Stepwise substitutions in a minibinder against a nuclear transport factor 2 family protein

The target is a bacterial nuclear transport factor 2 family protein.

Target sequence: MAKPSAEDRFAIADLFARYMWAIDGGDVETLVSCFTPDGALESPAVGKYSGRDNIRAFATRFAEFRNRGTELRHVLSNMLIEVDGDTGFAKCYLVVFQVRGGASKLLGPGRYECKLRKEADGEWRFEHRLVVMDHDYELEGI

Starting binder sequence: LNLDEVDPDENADDNVDVSAAAGSKSFRIFRKLMALLNKLEAEGEEDSPEGQRAIDLLFQFIAFL

Folding the sequences together gives this model.
């Protein structure tokens, strides 16, 4: 893979931003539209959701939990993008802030490692969205 | 919040493949939190203090997706 064109670089950055605004805002259908029809969302701590129907079920469940009093802010940095025709790869750092009851806290560092596809309609989408956690989390009060 | 009695496989969601995550301490806690939340919802207790605490902890895992 090689450096992306400027157009592909901005389109891929927009894809990542669109996903983050969708998950932070509980926008299930926008989140789902970020994936190819056969795309997958995966975390080693949680498992793998394959295909848009399973991703929609996750996103709906996530939004339900958010609506019980949690706000999130996903912050991405250090995005590195590689492209070969209609195939792409992107990695970046992730920091998430949780806001609950007027207080905020940092939910650890993490990373995304994503495979991307430019589909026939000219849109870049996630073929595989992988979360990589940089540490095990030890829960207090359990 | 006490997860000792929670069966991580009971009331588990069927929209996720968990085979790659099995065996970690974090994964086991995540599975127990989901199982507890599904159970509380089936009992109409999702808004209980136990349910609220479980959701808060759950976000340690799912917020990164």
């Amino acid at each position: 893979m090689a450096k992306p064109s400027a157009e592909d670089r901005f389109a891929i950055a927009d894809l990542f931003a669109r996903y983050m605004w969708a998950i932070d805002g509980g926008d299930v259908e926008t989140l789902v539209s970020c994936f190819t029809p056969d795309g997958a969302l995966e975390s080693p701590a949680v498992g793998k959701y394959s295909g848009r129907d399973n991703i929609r079920a996750f996103a709906t469940r996530f939004a339900e939990f958010r609506n019980r009093g949690t706000e999130l802010r996903h912050v991405l940095s250090n995005m590195l993008i590689e492209v070969d025709g209609d195939t792409g790869f992107a990695k970046c750092y992730l920091v998430v802030f949780q806001v609950r009851g007027g207080a905020s806290k940092l939910l650890g560092p993490g990373r995304y490692e994503c495979k991307l596809r430019k589909e026939a309609d000219g849109e870049w989408r996630f073929e595989h969205r992988l979360v990589v956690m940089d540490h095990d989390y030890e829960l207090e009060g359990i | 919040l006490n997860l000792d009695e929670v069966d991580p496989d009971e009331n588990a969601d069927d929209n996720v493949d968990v085979s790659a995550a099995a065996g970690s301490k974090s994964f086991r806690i995540f599975r127990k939190l989901m199982a507890l939340l599904n159970k509380l919802e089936a009992e109409g207790e999702e808004d209980s203090p136990e349910g609220q605490r479980a959701i808060d902890l759950l976000f340690q895992f799912i917020a990164f997706l």

Every structure and binding effect described here is a computed prediction, not a measurement.

Step 1. Is F59P/A63L, in the second helix of the starting binder, bad news for binding?

Prediction: Yes, it is bad news, and the starting design remains the running best. Binder Phe59 lies against target Phe62, Phe65, Arg66, Thr70 and Leu72, whereas proline reaches only Thr70. Binder Leu63 meets target Val96 and Leu107 but gives up alanine's backbone hydrogen bond to target His74. Trading a well-packed ring for a helix-disrupting proline is probably costly, though either substitution could be responsible.

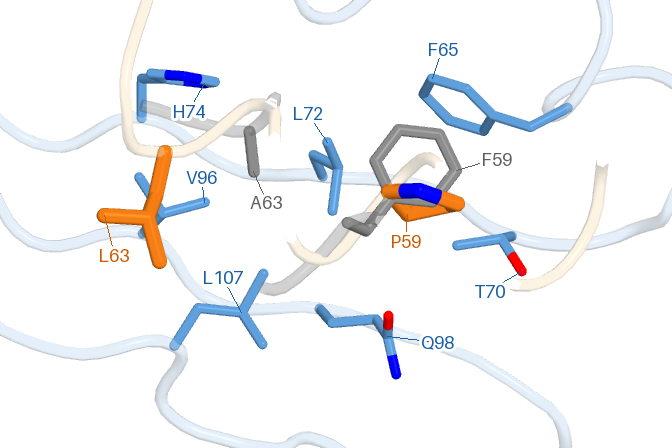
F59P/A63L, with old side chains in gray, new ones in orange, and target residues including Phe65, Thr70, Leu72 and His74 in blue. These views use one predicted model apiece and draw its polar contacts as dashes; only those that persist from model to model count as bonds in the text.

Step 2. How does the Q52E/L65Q variant bind compared with the running best?

Prediction: It binds about as well, and is not kept. At the binder's C-terminus, glutamine loses leucine's contacts with target Glu42, Ser43 and Val46, while the backbone still hydrogen-bonds to target Tyr19 and Arg129. Binder position 52 loses its hydrogen bond to target Arg100. Neither that bond nor leucine's extra packing appears essential.

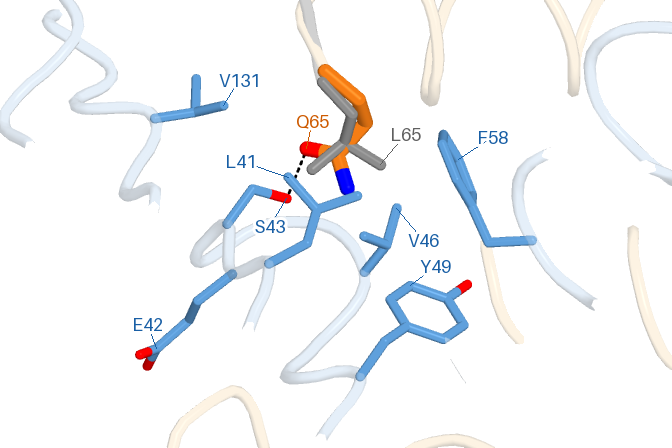
L65Q among target Leu41, Glu42, Ser43, Val46 and Phe58.

Step 3. Does the L33V/F61M variant bind less or more avidly than the running best?

Prediction: Less avidly, so it is dropped. Binder Met61 touches target Leu139 as phenylalanine does, and binder position 33 has no lasting target contact with either side chain. These contacts do not explain the loss, although valine's low helix propensity might unsettle the first helix.

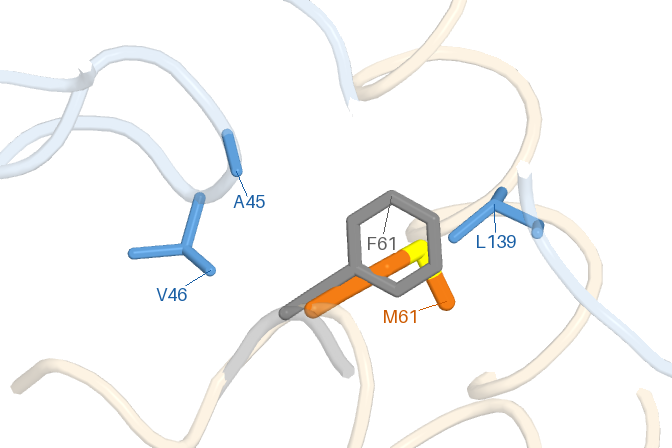
F61M beside target Ala45, Val46 and Leu139.

Step 4. Does E10D/V16L/A21G/F61I compromise binding?

Prediction: No, binding is essentially intact, and the running best stays. Binder Leu16 adds a contact with target Val46, and binder Ile61 adds one with target Ala45. Meanwhile, binder Gly21 only grazes target Pro44, where alanine rests, and binder position 10 stays off the interface. Small gains and losses may cancel.

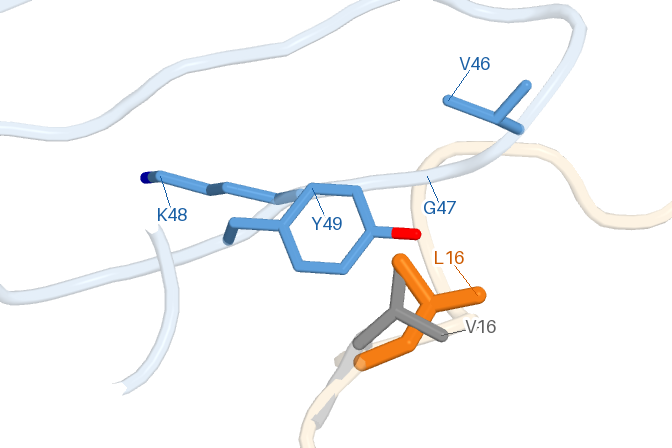
V16L along target Val46, Gly47, Lys48 and Tyr49.

Step 5. May I ask whether D17M/E46R/L58I/A63R is bad news for binding?

Prediction: It is neither good nor bad, and nothing is carried forward. Binder position 17 bonds to target Lys48 backbone to backbone, which methionine also allows. Binder Arg46 forms a salt bridge with target Glu64, and binder Ile58 stays on target Phe65. Binder Arg63 keeps the backbone bond to target His74 and adds a hydrogen bond to target Gln98, so a long, flexible side chain seems to fit there.

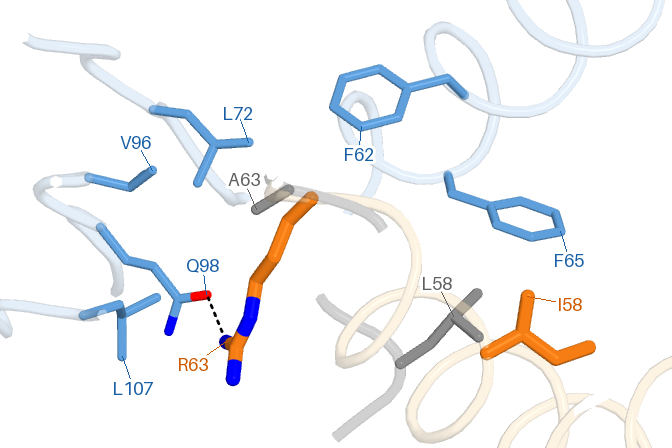
A63R and L58I with target Phe65, Leu72, Gln98 and Leu107.

Step 6. How does the R53K/I62M variant compare with the running best?

Prediction: It binds more tightly and becomes the running best. Binder Ile62 touches only target Phe62, while methionine also reaches target Phe58, Arg61 and Phe65. Its longer, flexible, nonpolar chain suits this largely aromatic face of a target helix. Binder position 53 only skims the target before and after, making I62M the likelier contributor, though it is not tested alone.

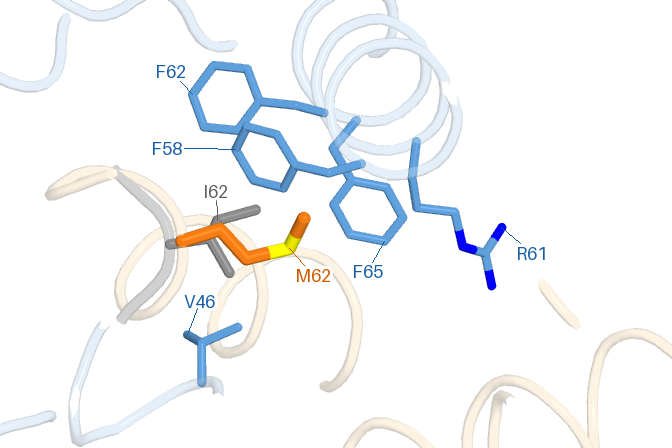
I62M next to target Phe58, Arg61, Phe62 and Phe65.

Step 7. Would you expect the L37E/A63N variant to bind less or more avidly?

Prediction: Far less avidly, and it is discarded. Binder Glu37 gains a salt bridge with target Arg68 but places a charge against target Phe65, where leucine offers a hydrophobic surface. Binder Asn63 keeps the bond to target His74 yet sets a polar amide against target Leu72 and Leu107. Both may pay for pulling polar groups out of water.

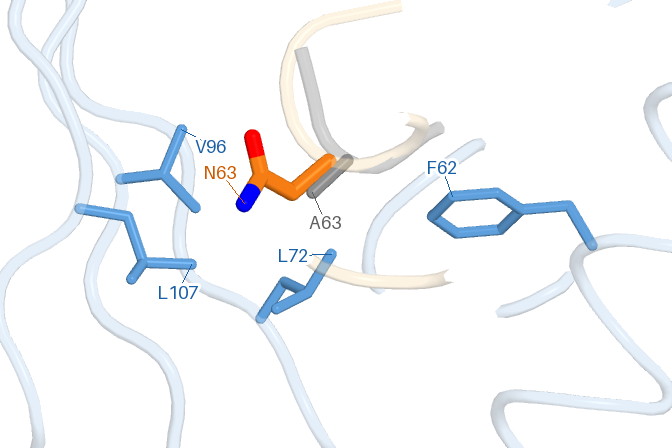
A63N among target Phe62, Leu72, Val96 and Leu107.

Step 8. Is binding compromised by N15L/V18N/M62F/L65N?

Prediction: Yes, it is, and the running best stands. Binder Phe62 keeps methionine's partners and adds target Val46. Binder Asn65 hydrogen-bonds to target Ser43 but leaves target Glu42 and Val46. In the binder's loop, Leu15 shifts from target Tyr49 and Ala57 to Asn54, and binder Asn18 has no stable partner. The contacts single out no cause.

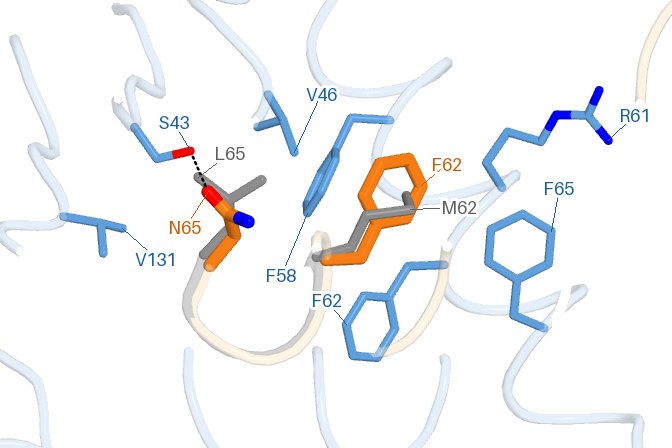
L65N and M62F with target Ser43, Val46, Phe58, Phe62 and Phe65.

Step 9. Is I55L/L65Y bad news for binding?

Prediction: Yes, very bad news, and the pair is rejected. Binder Leu55 keeps isoleucine's contacts with target Phe65 and Arg68. Binder Tyr65 retains leucine's partners, reaches target Tyr49 and Val131, and hydrogen-bonds to the backbone of target Gly47. More contact need not mean a better fit, and the large ring may crowd the pocket around the binder's terminus.

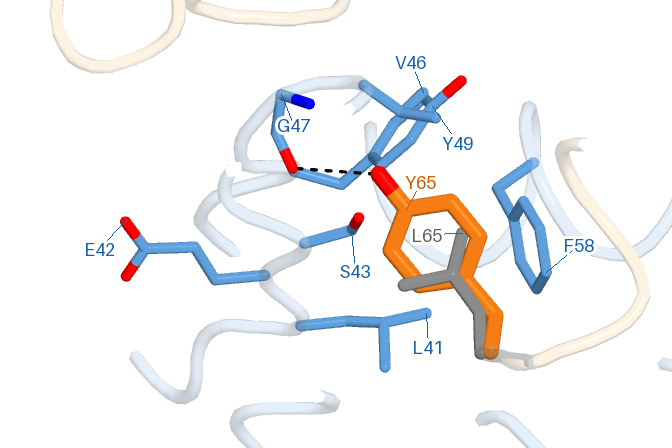
L65Y among target Leu41, Ser43, Gly47, Tyr49 and Phe58.

Step 10. How does the E41D/Q60L variant bind relative to the running best?

Prediction: It binds more weakly and is set aside. Binder Asp41, a carbon shorter than glutamate, loses the salt bridge to target Arg61, although binder Asp13 picks one up. Binder Leu60 keeps target Leu107 but loses target Leu139. Reach may matter at both positions.

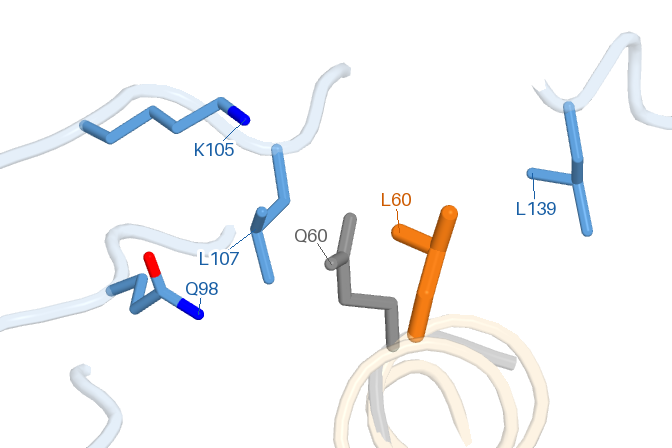
Q60L near target Gln98, Lys105, Leu107 and Leu139.

Step 11. Does the L33F/E46A variant hold the target less or more avidly?

Prediction: Less avidly, so the running best is unchanged. Binder position 33 loses a faint contact with target Ile142, and binder position 46 only brushes target Arg68 either way. Such marginal contacts explain little, and the cause could lie in the binder's own packing.

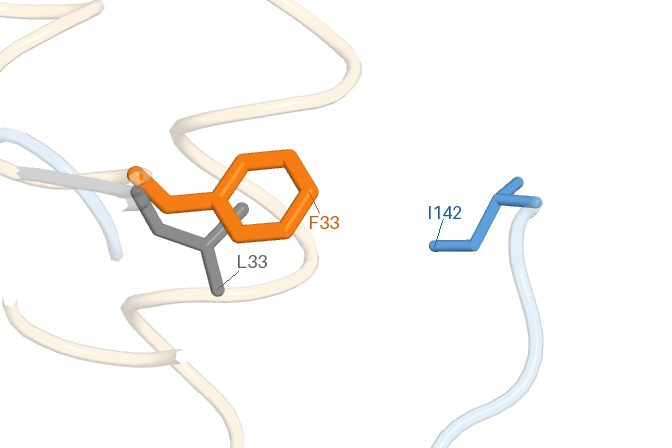
L33F with target Ile142.

Step 12. Can you tell whether N15A/L65A compromises binding?

Prediction: It does not; it strengthens binding, and both substitutions join the running best. Binder Ala65 sheds contacts with target Glu42, Ser43 and Val46 but keeps target Leu41 and Phe58 and the backbone bonds to target Tyr19 and Arg129. A methyl group may let that backbone settle more comfortably. Binder Ala15, which stays on target Tyr49 and exchanges target Ala57 for Asn54, could also contribute.

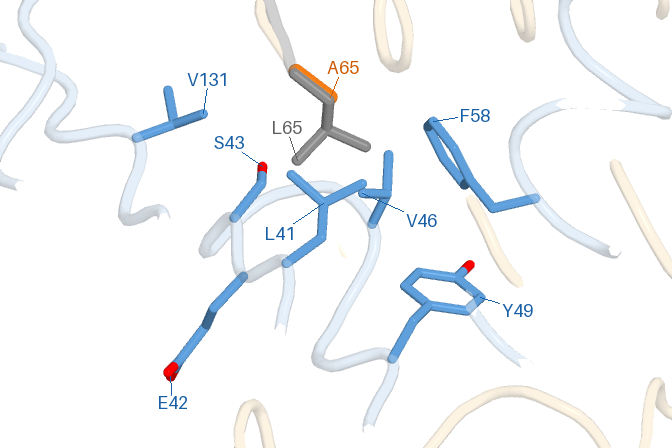
L65A among target Leu41, Glu42, Ser43, Val46 and Phe58.

Step 13. Would S24R/L37K be bad news for binding?

Prediction: Yes, binding is much weaker, and neither is kept. Binder Lys37 brings a positive charge close to target Arg61, which loses its hydrogen bond with binder Asn38 and its salt bridge with binder Glu41. Binder Arg24 also forfeits serine's hydrogen bond to the backbone of target Pro44. Charges of both signs at binder position 37 accompany large losses, suggesting that target Phe65 prefers a nonpolar neighbor.

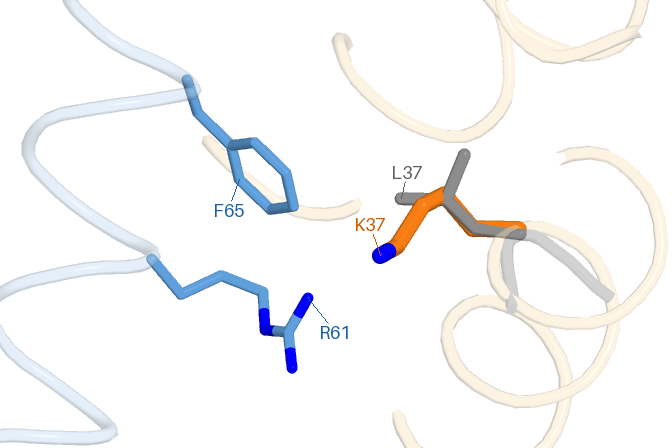
L37K beside target Arg61 and Phe65.

Step 14. How does the E50L/A65V variant bind compared with the running best?

Prediction: It binds more weakly and is dropped. Binder Val65 keeps alanine's contacts and adds target Ile23, but branching so near the backbone may make the fit awkward. Binder position 50 lies off the interface, though replacing its charge with leucine could have an indirect cost.

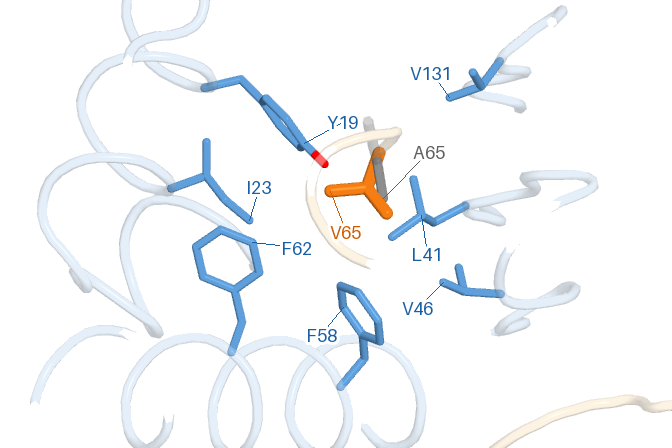
A65V among target Tyr19, Ile23, Leu41 and Phe58.

Step 15. May I ask whether the A15E/I29V/F30V/D56H variant binds less or more avidly?

Prediction: Less avidly, and the running best stays. Binder His56 touches target Arg100 without aspartate's salt bridge, and the shorter binder Val29 scarcely reaches target Ile142. Binder Glu15 and Val30 add target Ala57 and Ala45, respectively, while binder Ser24 loses its bond to target Pro44. The cost may be spread over several positions.

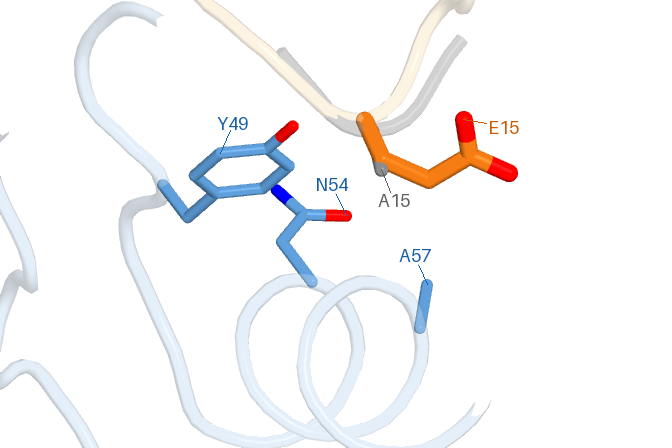
A15E near target Tyr49, Asn54 and Ala57.

Step 16. Does V16W/F59W compromise binding?

Prediction: Yes, binding suffers, and the pair is discarded. Binder Trp59 keeps all of phenylalanine's partners and adds a hydrogen bond to target Thr70. Binder Trp16 leaves target Gly47 for target Phe58 and Arg61, while binder Ala15 loses target Tyr49 and binder Met62 loses target Arg61. The bulky ring in the loop may be displacing its neighbors.

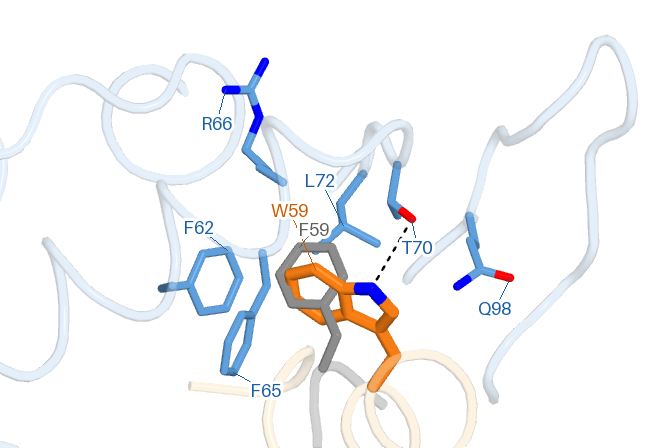
F59W against target Phe62, Phe65, Arg66, Thr70 and Leu72.

Step 17. May I ask whether V16Y/A63L is bad news for binding?

Prediction: Yes, the loss is large, and neither is carried forward. Binder Tyr16 touches only target Tyr49. Binder Leu63 reaches target Val96, Leu107 and Tyr137 but, as in step 1, loses target Leu72 and the backbone bond to target His74. The repetition suggests that leucine shifts the end of the helix. Size alone is an unlikely reason, since arginine is tolerated in step 5.

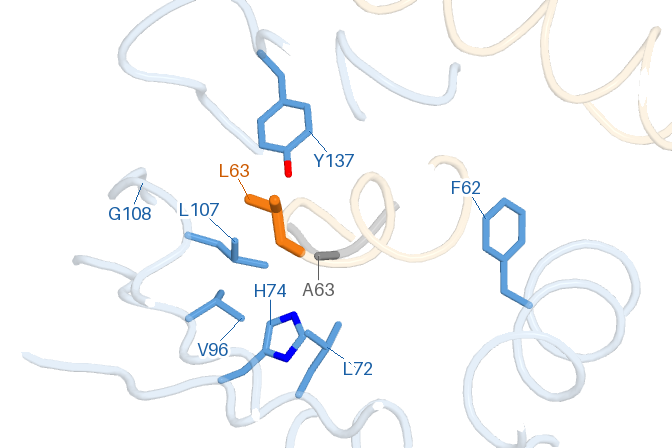
A63L among target Leu72, His74, Val96, Leu107 and Tyr137.

Step 18. How does the S26T/Q52E/L57Y/F61I variant compare with the running best?

Prediction: It binds more tightly and takes over as the running best. Binder Thr26 keeps serine's hydrogen bond to target Asp136, adds one from its own backbone, and bonds to the backbone of target Tyr137. Binder Tyr57 retains target Leu139 and Ile142 and hydrogen-bonds to the backbone of target Glu140. Binder Ile61 adds target Ala45, and binder Glu52 only grazes target Arg68. Q52E and F61I both appear in earlier neutral steps, so the new bonds to the target's C-terminal loop are a plausible, unproven explanation.

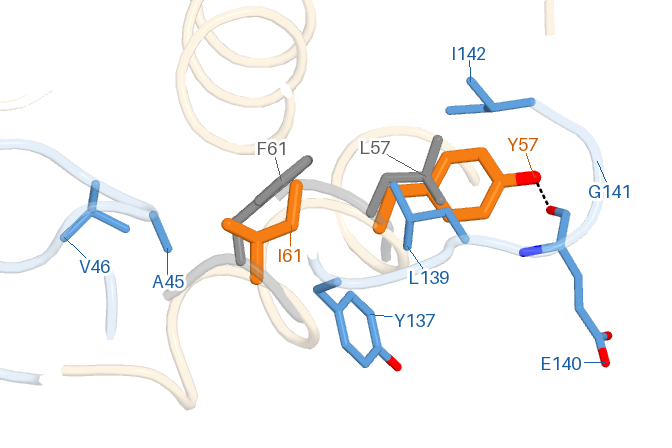
L57Y and F61I with target Ala45, Leu139, Glu140 and Ile142.

Step 19. Does the V16L/S19R/D56S/Y57Q variant bind less or more avidly than the running best?

Prediction: About equally avidly, so it is not adopted. Binder Leu16 and Arg19 make no lasting target contact, and binder Ser56 gives up the salt bridge to target Arg100. In possible compensation, binder Gln57 hydrogen-bonds to the backbone of target Gly141 instead of Glu140, and the binder gains contacts with target His135 and Asp136.

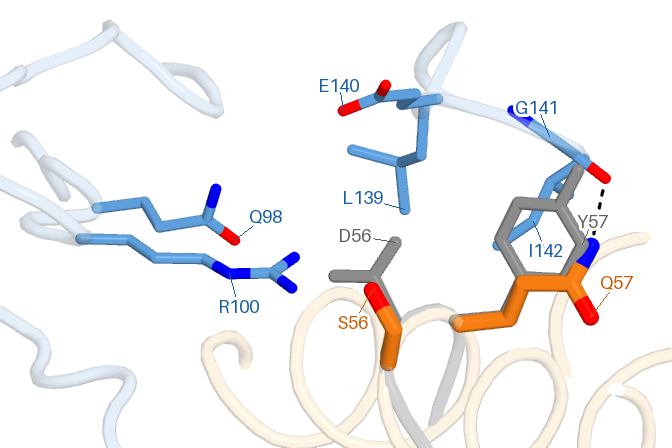
Y57Q and D56S with target Arg100, Glu140, Gly141 and Ile142.

The overall best design comes from step 18. It carries N15A/S26T/Q52E/R53K/L57Y/F61I/I62M/L65A and is predicted to bind far better than the start, with a confidently modelled interface.

Final binder sequence: LNLDEVDPDENADDAVDVSAAAGSKTFRIFRKLMALLNKLEAEGEEDSPEGEKAIDYLFQIMAFA

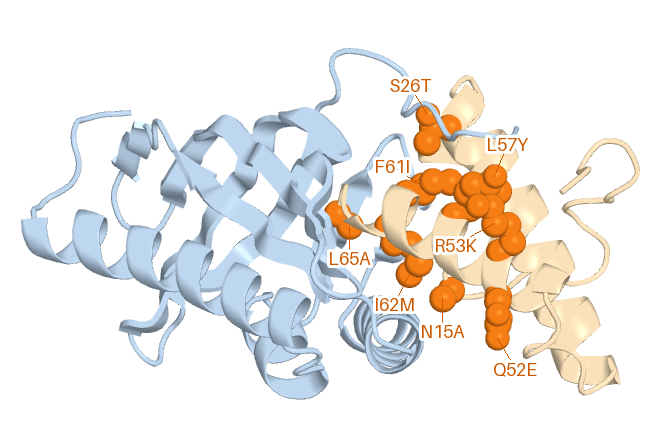
The whole final complex, with the target in pale blue, the binder in pale orange and side chains that differ from the start as orange spheres.

What does this target want from a binder? Since substitutions always come in groups here, each preference is an inference. The predictions favor an interface carried by the binder's second helix and C-terminus. Phenylalanine at 59 and methionine at 62 together cover target Phe58, Phe62 and Phe65, while binder Phe64, never varied, lies against target Val96, Leu107 and Met133. Alanine suits binder positions 63 and 65, whose backbones bond to target His74, Tyr19 and Arg129.

Around that core, the predictions favor a nonpolar leucine at binder position 37, glutamate at 41 to reach target Arg61, and glutamine at 60. They also favor side chains at 26 and 57 that can hydrogen-bond to the target's C-terminal loop, such as threonine and tyrosine. They disfavor binders with a charge at 37, proline at 59, leucine or asparagine at 63, or a large aromatic ring at 16 or 65, even when the new side chain touches more of the target.